# A nanobody against EPIC1, one side chain at a time

A proline sits at the start of a helix on EPIC1, its ring forming a small nonpolar knob among glutamates. EPIC1, a cystatin-like cysteine protease inhibitor from Phytophthora, was our target, and the binder was a 114-residue nanobody. Every structure and binding outcome here was predicted by computer, and none was measured.

The target sequence: MTFLRPILALLAATALVTTSAQVDGGYSKKEVTPEDMELLQKAQSNVSAYNSDVTSRICYLKVDSLETQVVSGENYKFHVSGCSVNSDNELGGCANQNCESSKYDIVIYSQSWTNTLEVTSITPVK

The starting nanobody: QVQLVESGGGLVQAGGSLRLSCAASGSISSIIFIGWYRQAPGKQRELVAAIASSGETAYADSVKGRFTLSRDNAKNTVYLQMNSLKPEDTAVYYCNVLERGDYWGQGTQVTVSS

Predicted starting complex, target first:
Amino acid sequence: MTFLRPILALLAATALVTTSAQVDGGYSKKEVTPEDMELLQKAQSNVSAYNSDVTSRICYLKVDSLETQVVSGENYKFHVSGCSVNSDNELGGCANQNCESSKYDIVIYSQSWTNTLEVTSITPVK
Amino acid sequence: QVQLVESGGGLVQAGGSLRLSCAASGSISSIIFIGWYRQAPGKQRELVAAIASSGETAYADSVKGRFTLSRDNAKNTVYLQMNSLKPEDTAVYYCNVLERGDYWGQGTQVTVSS
Repeated sequence: MTFLRPILALLAATALVTTSAQVDGGYSKKEVTPEDMELLQKAQSNVSAYNSDVTSRICYLKVDSLETQVVSGENYKFHVSGCSVNSDNELGGCANQNCESSKYDIVIYSQSWTNTLEVTSITPVK
Repeated sequence: QVQLVESGGGLVQAGGSLRLSCAASGSISSIIFIGWYRQAPGKQRELVAAIASSGETAYADSVKGRFTLSRDNAKNTVYLQMNSLKPEDTAVYYCNVLERGDYWGQGTQVTVSS
């Protein structure tokens, strides 16, 4: 008594993994979500999150755009309009909307599985 | 130090509207960033909308085009206008300060009936 069972064809959905990581500068545009704004505010308003090499102190008026780069974790490059400030109490979004604004890039490193959140650079942009 | 209190929830039929309020005990002009969160029973709390002191807003995809944030510094209040409500929007809604907030108020219940 011999039973031949048909081999169940496993439908392997080959997900085309489109890696957004680009080795040569590696940033991809991303639409800003509320979670991205929360990340920016938590990191940029908190001087304890700053790398010791980051000496710029700004507040931001507007997030103009966002790019992300996959590393071991993720880099967020926020392109902001913002103002120089003189104290750590003024970090984050600007309370004074009438300050003289310039463009800045804010880079924040995030690694969620270690709860790492670090401001790694703040750079004026022309 | 600044307390935020939610109000304006209620029972509404699908397709209806509600306006939630987030009132501050102090000036909201000193509050850089305010978020609205919601939590349905047995679900994790989710951030659905955020507004900066500049007035700039962002929305989760699930509410984009239906929910609108605004900020009235003279009244120390942030508003969440919720239109075209769906049963899936049923949750307790909370507002909080994004830069630091392990403190959560009681929230305001929104119930959308079909």

Numbering runs sequentially along each chain, without an antibody scheme. The site comprised the helix bearing that proline, P34, along with M37, E38, Q41 and K42; a strand from Y60 to V63; and the region from N89 to Q97. A script chose the edits, and each variant was built on and compared with the template, meaning the best design so far.

## Around the helix and the strand

Variant L98->E had lower predicted target affinity than the template. In the binder's CDR3, L98 had rested against the target's E38, and with glutamate there the model found no reliable pose. Repulsion between neighbouring carboxylates is a plausible cause.

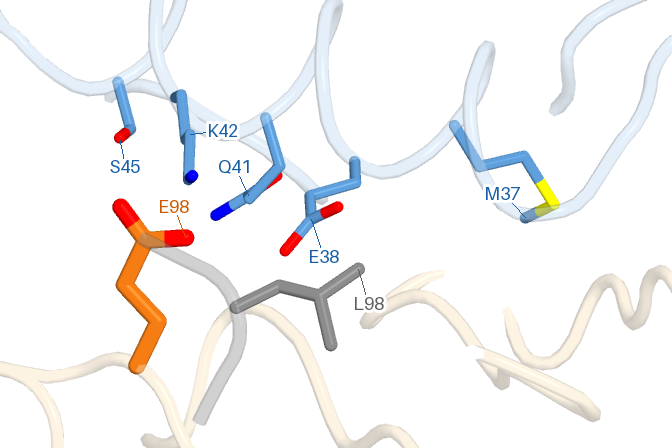
L98->E, laid onto the template's pose near the target's E38, Q41 and K42, with the old side chain in gray, the new one in orange and target residues in blue. In every panel, a dashed line is a polar contact in that particular model; the text counts only contacts that most of the models share.

Binding-wise, the I32->V variant was predicted to be essentially unchanged. This CDR1 isoleucine had touched the target's G93 and A95, while the shorter valine reached only G93. The contact with A95 apparently mattered little, and the template stayed.

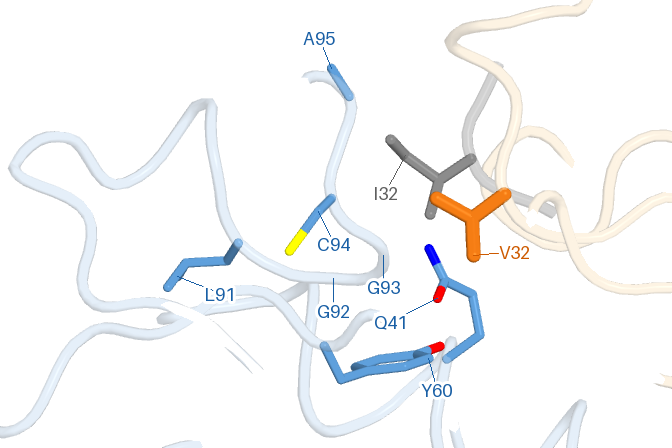
I32->V beside the target's G93 and A95.

The prediction marked E56->I as strongly affinity-reducing. In CDR2, E56 had lain along the target's K62 and V63 and hydrogen-bonded to the V63 backbone. Isoleucine left the complex without a dependable pose. Its side chain cannot hydrogen-bond or complement a nearby lysine, which may explain the loss.

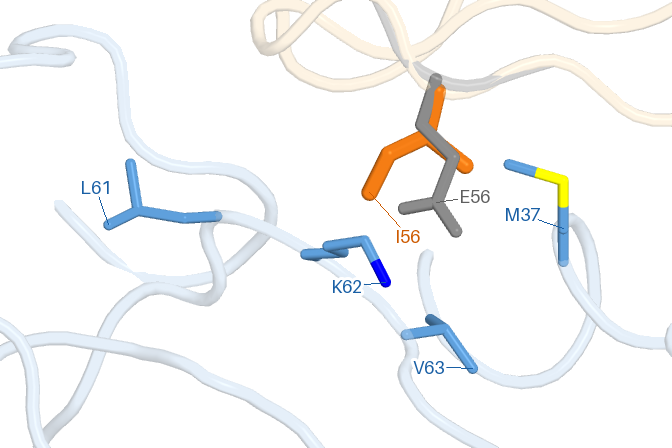
E56->I, laid onto the template's pose by the target's K62 and V63.

Variant L98->R came out far below the template in predicted affinity. One might have expected arginine to pair with the target's E38, where leucine had sat, yet no convincing pose emerged. Both charges had now fared badly, suggesting that this spot, close to the target's K42 as well as E38, suits a neutral residue.

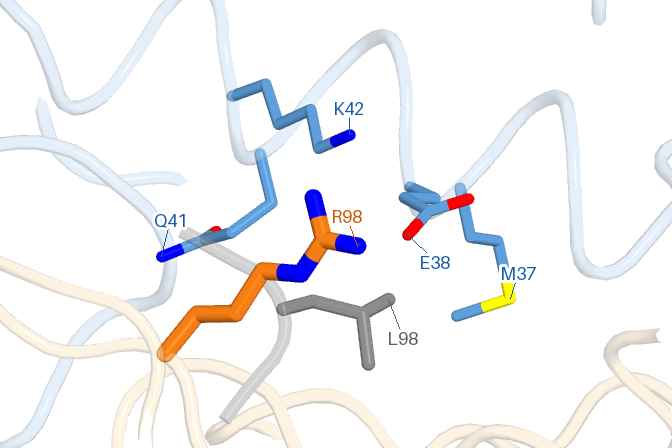
L98->R, laid onto the template's pose near the target's E38, Q41 and K42.

## The loop around the target's G93 and its neighbours

For binding, the variant with S53->H and E99->Q was computed to be about the same. CDR2's serine had hydrogen-bonded to the backbone of the target's C94, whereas histidine leaned on Q97. In CDR3, glutamine turned a simple contact with the target's Q41 into a hydrogen bond. The changes may have cancelled or each mattered little, and neither was kept.

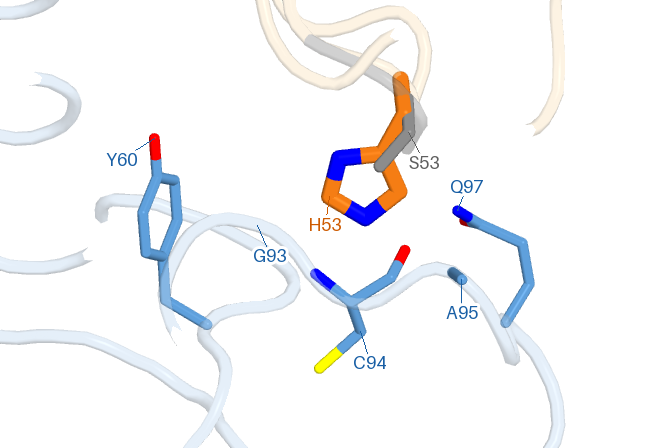
S53->H near the target's C94 and Q97.

Together, S53->R and L98->N were predicted to be strongly affinity-enhancing. Arginine gave up serine's bond to the target's C94, but hydrogen-bonded to the backbone of E90, L91 and G93 and lay against G93 and A95. A long side chain tipped with donors is well suited to exposed loop carbonyls. Asparagine touched the target's K42, where leucine had touched E38.

Elsewhere, the binder's F33, A52 and S54 gained contact with the target's E38, Y60 and G93, respectively. The binder's I32 left G93, and its E56 lost the bond to V63. The credit belongs to the pair of edits, and both entered the template.

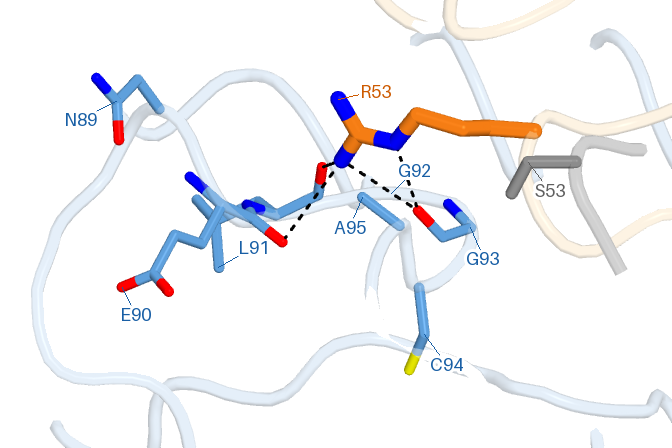
S53->R beside the target's E90, L91, G93 and A95.

Variant I32->G had higher predicted affinity than this new template. The binder's isoleucine had by now been resting on the target's Q41. Glycine made no lasting contact, but the binder's E56 regained its bond to the V63 backbone. Perhaps removing a branched side chain, which valine had not done earlier, let the loops settle. The glycine was carried forward.

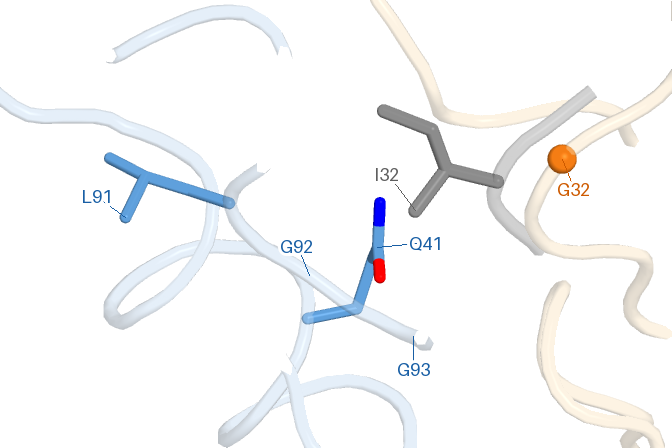
I32->G near the target's Q41 and G93.

## The face around the target's P34 and the flanking loop

In the model, binding of the A58->F variant was severely impaired. This CDR2 alanine had nestled against the target's V32, T33, P34 and M37, and phenylalanine yielded no trustworthy pose. The ring was probably too large for so close a fit.

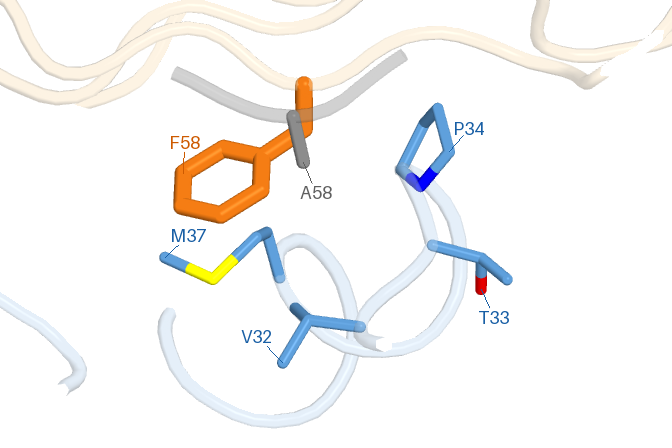
A58->F by the target's V32, T33, P34 and M37.

F33->M was predicted to be affinity-neutral. In CDR1, methionine covered the target's M37, E38 and Q41 just as phenylalanine had, although the binder's framework L47 lost touch with E38. Nonpolar bulk seemed to serve here with or without a ring. The template kept phenylalanine.

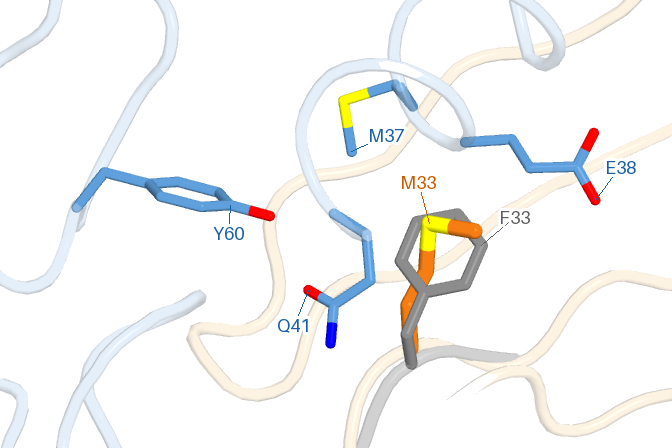
F33->M against the target's M37, E38 and Q41.

Variant R53->E fell below the template in computed affinity. Arginine had been bonding to the backbone of the target's L91 and G93 and lying against G93 and A95. Glutamate retained only the A95 contact, and the binder's E56 again lost its bond to V63. A carboxylate cannot donate hydrogen bonds to carbonyls, so this single edit supported the idea that arginine's donors were useful.

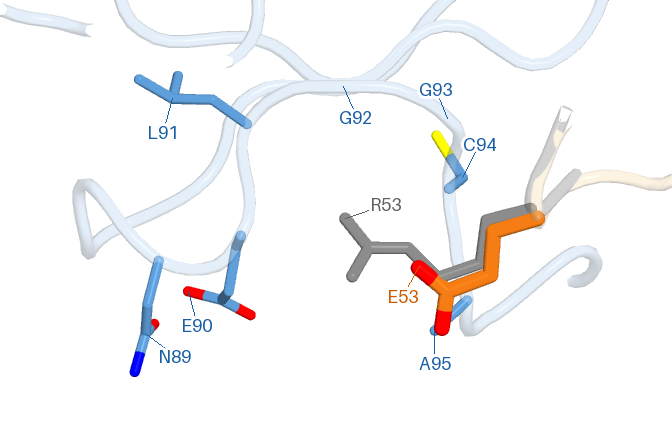
R53->E beside the target's L91, G93 and A95.

Binding-wise, the Y59->G variant was expected to match the template, and it was not adopted. This CDR2 position only grazed the target's P34, whether it held tyrosine or glycine. The ring apparently contributed little to the interface.

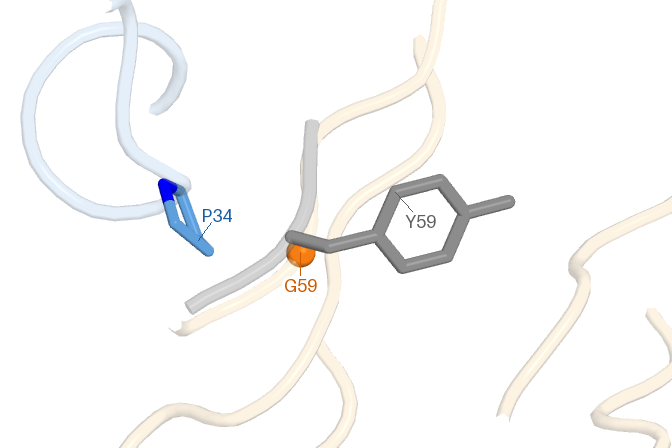
Y59->G near the target's P34.

The model classed A50->I as affinity-enhancing. In CDR2, alanine had reached only the target's P34, while isoleucine spanned P34 and M37. Covering more of that nonpolar patch was the likely benefit, even though the binder's A58 lost contact with T33. Isoleucine joined the template.

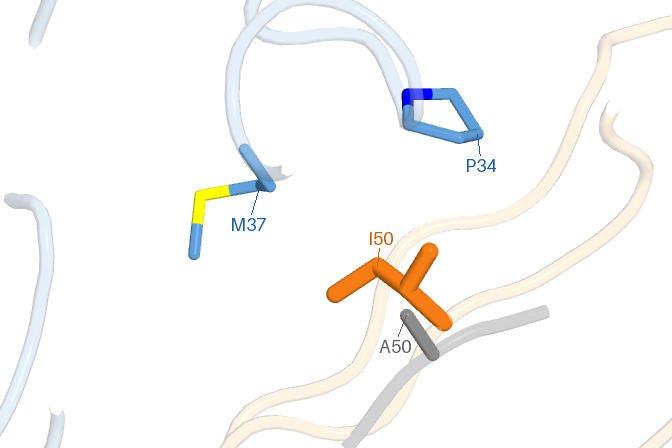
A50->I against the target's P34 and M37.

The variant with F33->N and I50->L had far lower predicted affinity. The binder's F33 had covered the target's M37, E38 and Q41, and its I50 had covered P34 and M37. With both replaced, no pose could be assigned with confidence. Asparagine removed nonpolar bulk and leucine moved the branch point, so either or both could have spoiled the fit over M37.

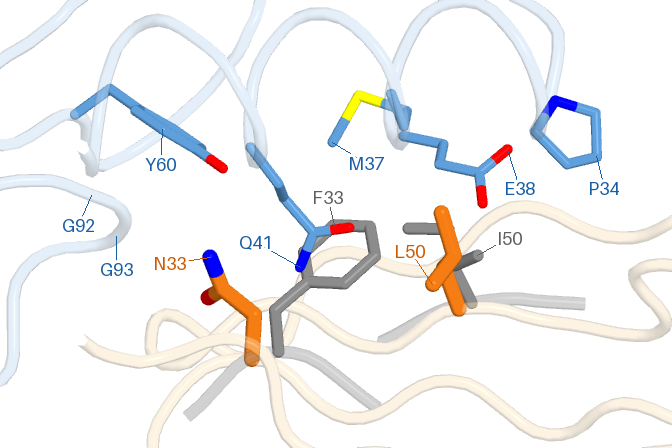
F33->N and I50->L near the target's P34, M37, E38 and Q41.

With I50->A and R100->S, modelled binding was roughly unchanged. Alanine kept the target's P34 but gave up M37, and in CDR3 serine lost arginine's hydrogen bond to the target's N89. Given isoleucine's earlier gain, the contacts do not explain this tie, and the two edits cannot be separated. The template stood.

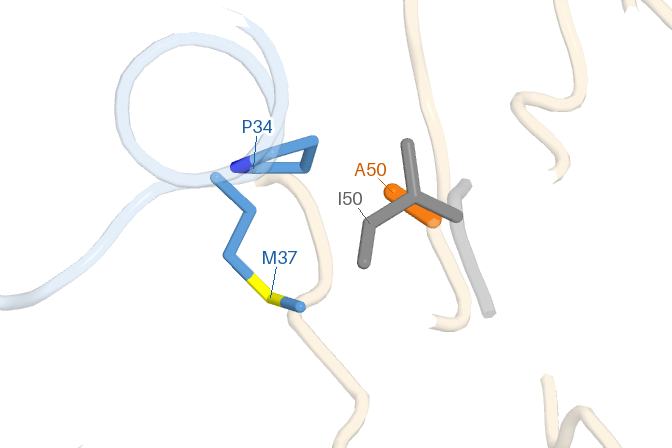
I50->A by the target's P34 and M37.

A58->V registered as affinity-enhancing in the prediction. In this template the binder's alanine touched only the target's P34, whereas valine reached V32, T33, P34 and M37. The binder's E56 stopped pressing against V63 but kept its backbone bond. Set beside the phenylalanine result, this suggested room for a small branched side chain and little more. Valine was carried forward.

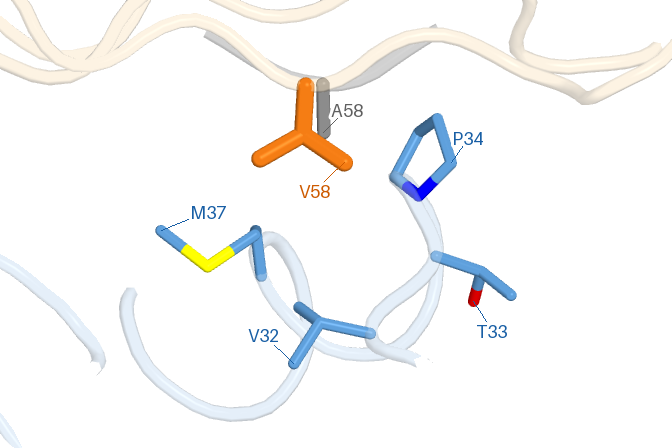
A58->V against the target's V32, T33, P34 and M37.

## The polar contacts of CDR3 and CDR2

Variant N98->T was similar to the template in predicted affinity. The binder's asparagine had rested on the target's Q41, with a backbone hydrogen bond between the two residues. Threonine lacked that bond but touched E38, Q41 and K42. Either small, neutral side chain seemed acceptable, and asparagine stayed.

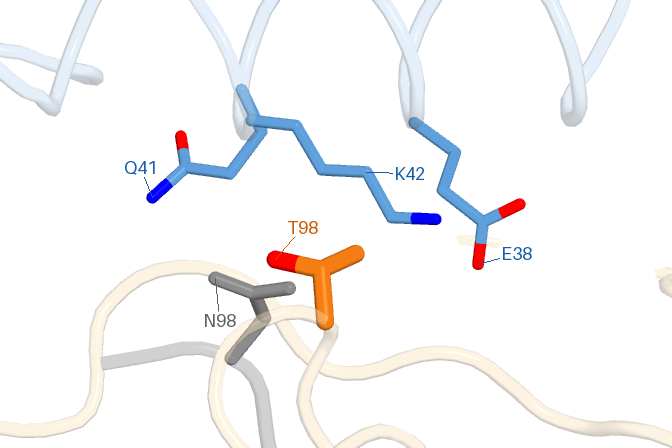
N98->T near the target's E38, Q41 and K42.

Predicted binding of the variant with R53->T and E56->D was badly impaired. The binder's arginine had bonded to the backbone of the target's L91 and G93, and its glutamate had touched K62 and bonded to V63. The new pair gave no credible pose. Both replacements are shorter and may have fallen out of reach, although their separate effects are unknown.

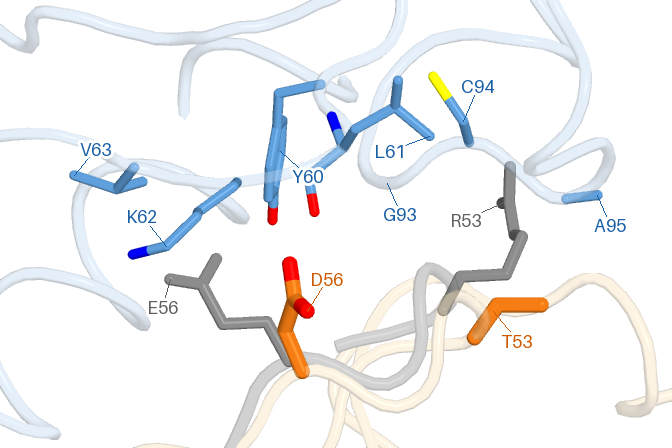
R53->T and E56->D, laid onto the template's pose near the target's K62, V63, G93 and A95.

S54->T was computed to be strongly affinity-reducing. This CDR2 serine had touched the target's L61 and G93 and hydrogen-bonded to the L61 backbone. Threonine kept the contacts but lost the bond. The binder's R53 also lost its bond to L91 and its packing against G93, and its E56 left K62. One extra methyl group had apparently disturbed both neighbours in a tight space.

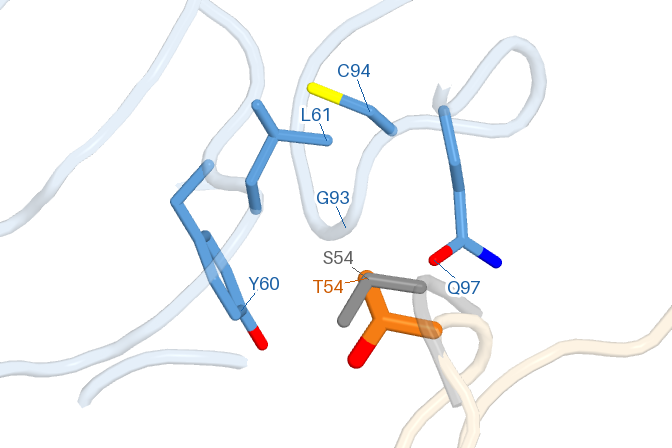
S54->T beside the target's L61 and G93.

## What the predictions favor on EPIC1

The best design carried I32->G, A50->I, S53->R, A58->V and L98->N. It had a confidently modelled interface and was predicted to bind far better than the starting nanobody.

Its sequence: QVQLVESGGGLVQAGGSLRLSCAASGSISSIGFIGWYRQAPGKQRELVAIIARSGETVYADSVKGRFTLSRDNAKNTVYLQMNSLKPEDTAVYYCNVNERGDYWGQGTQVTVSS

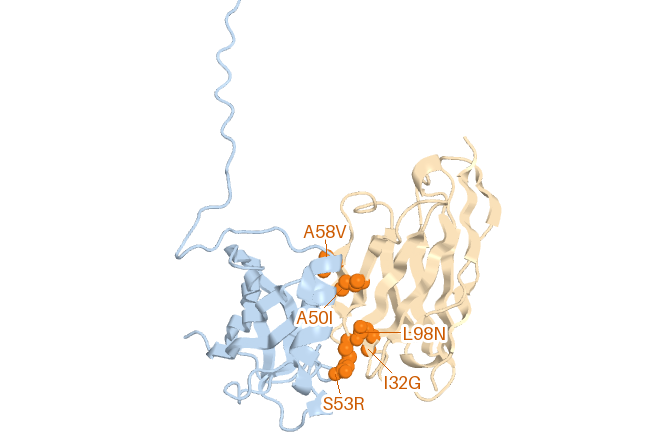
The final complex, with the target in pale blue, the binder in pale orange and the side chains that differ from the start as orange spheres.

Over the target's P34 and M37, the predictions favored fitted nonpolar side chains: valine at binder position 58, phenylalanine or methionine at 33, and isoleucine at 50, though alanine there tied in one paired variant. The framework's L47 and Y37 also met the helix, the latter hydrogen-bonding to E38, but neither was varied.

Along the strand and loop, they favored side chains that could hydrogen-bond to the target's backbone: the binder's R53 to L91 and G93, S54 to L61, and E56 to V63. Binder position 98 suited a small neutral residue, position 32 did well with glycine, and position 59 could lose its ring.

The predictions argued against glutamate or arginine at binder position 98, an acid at 53, a hydrophobic replacement at 56, an aromatic ring at 58, and even one added methyl group at 54.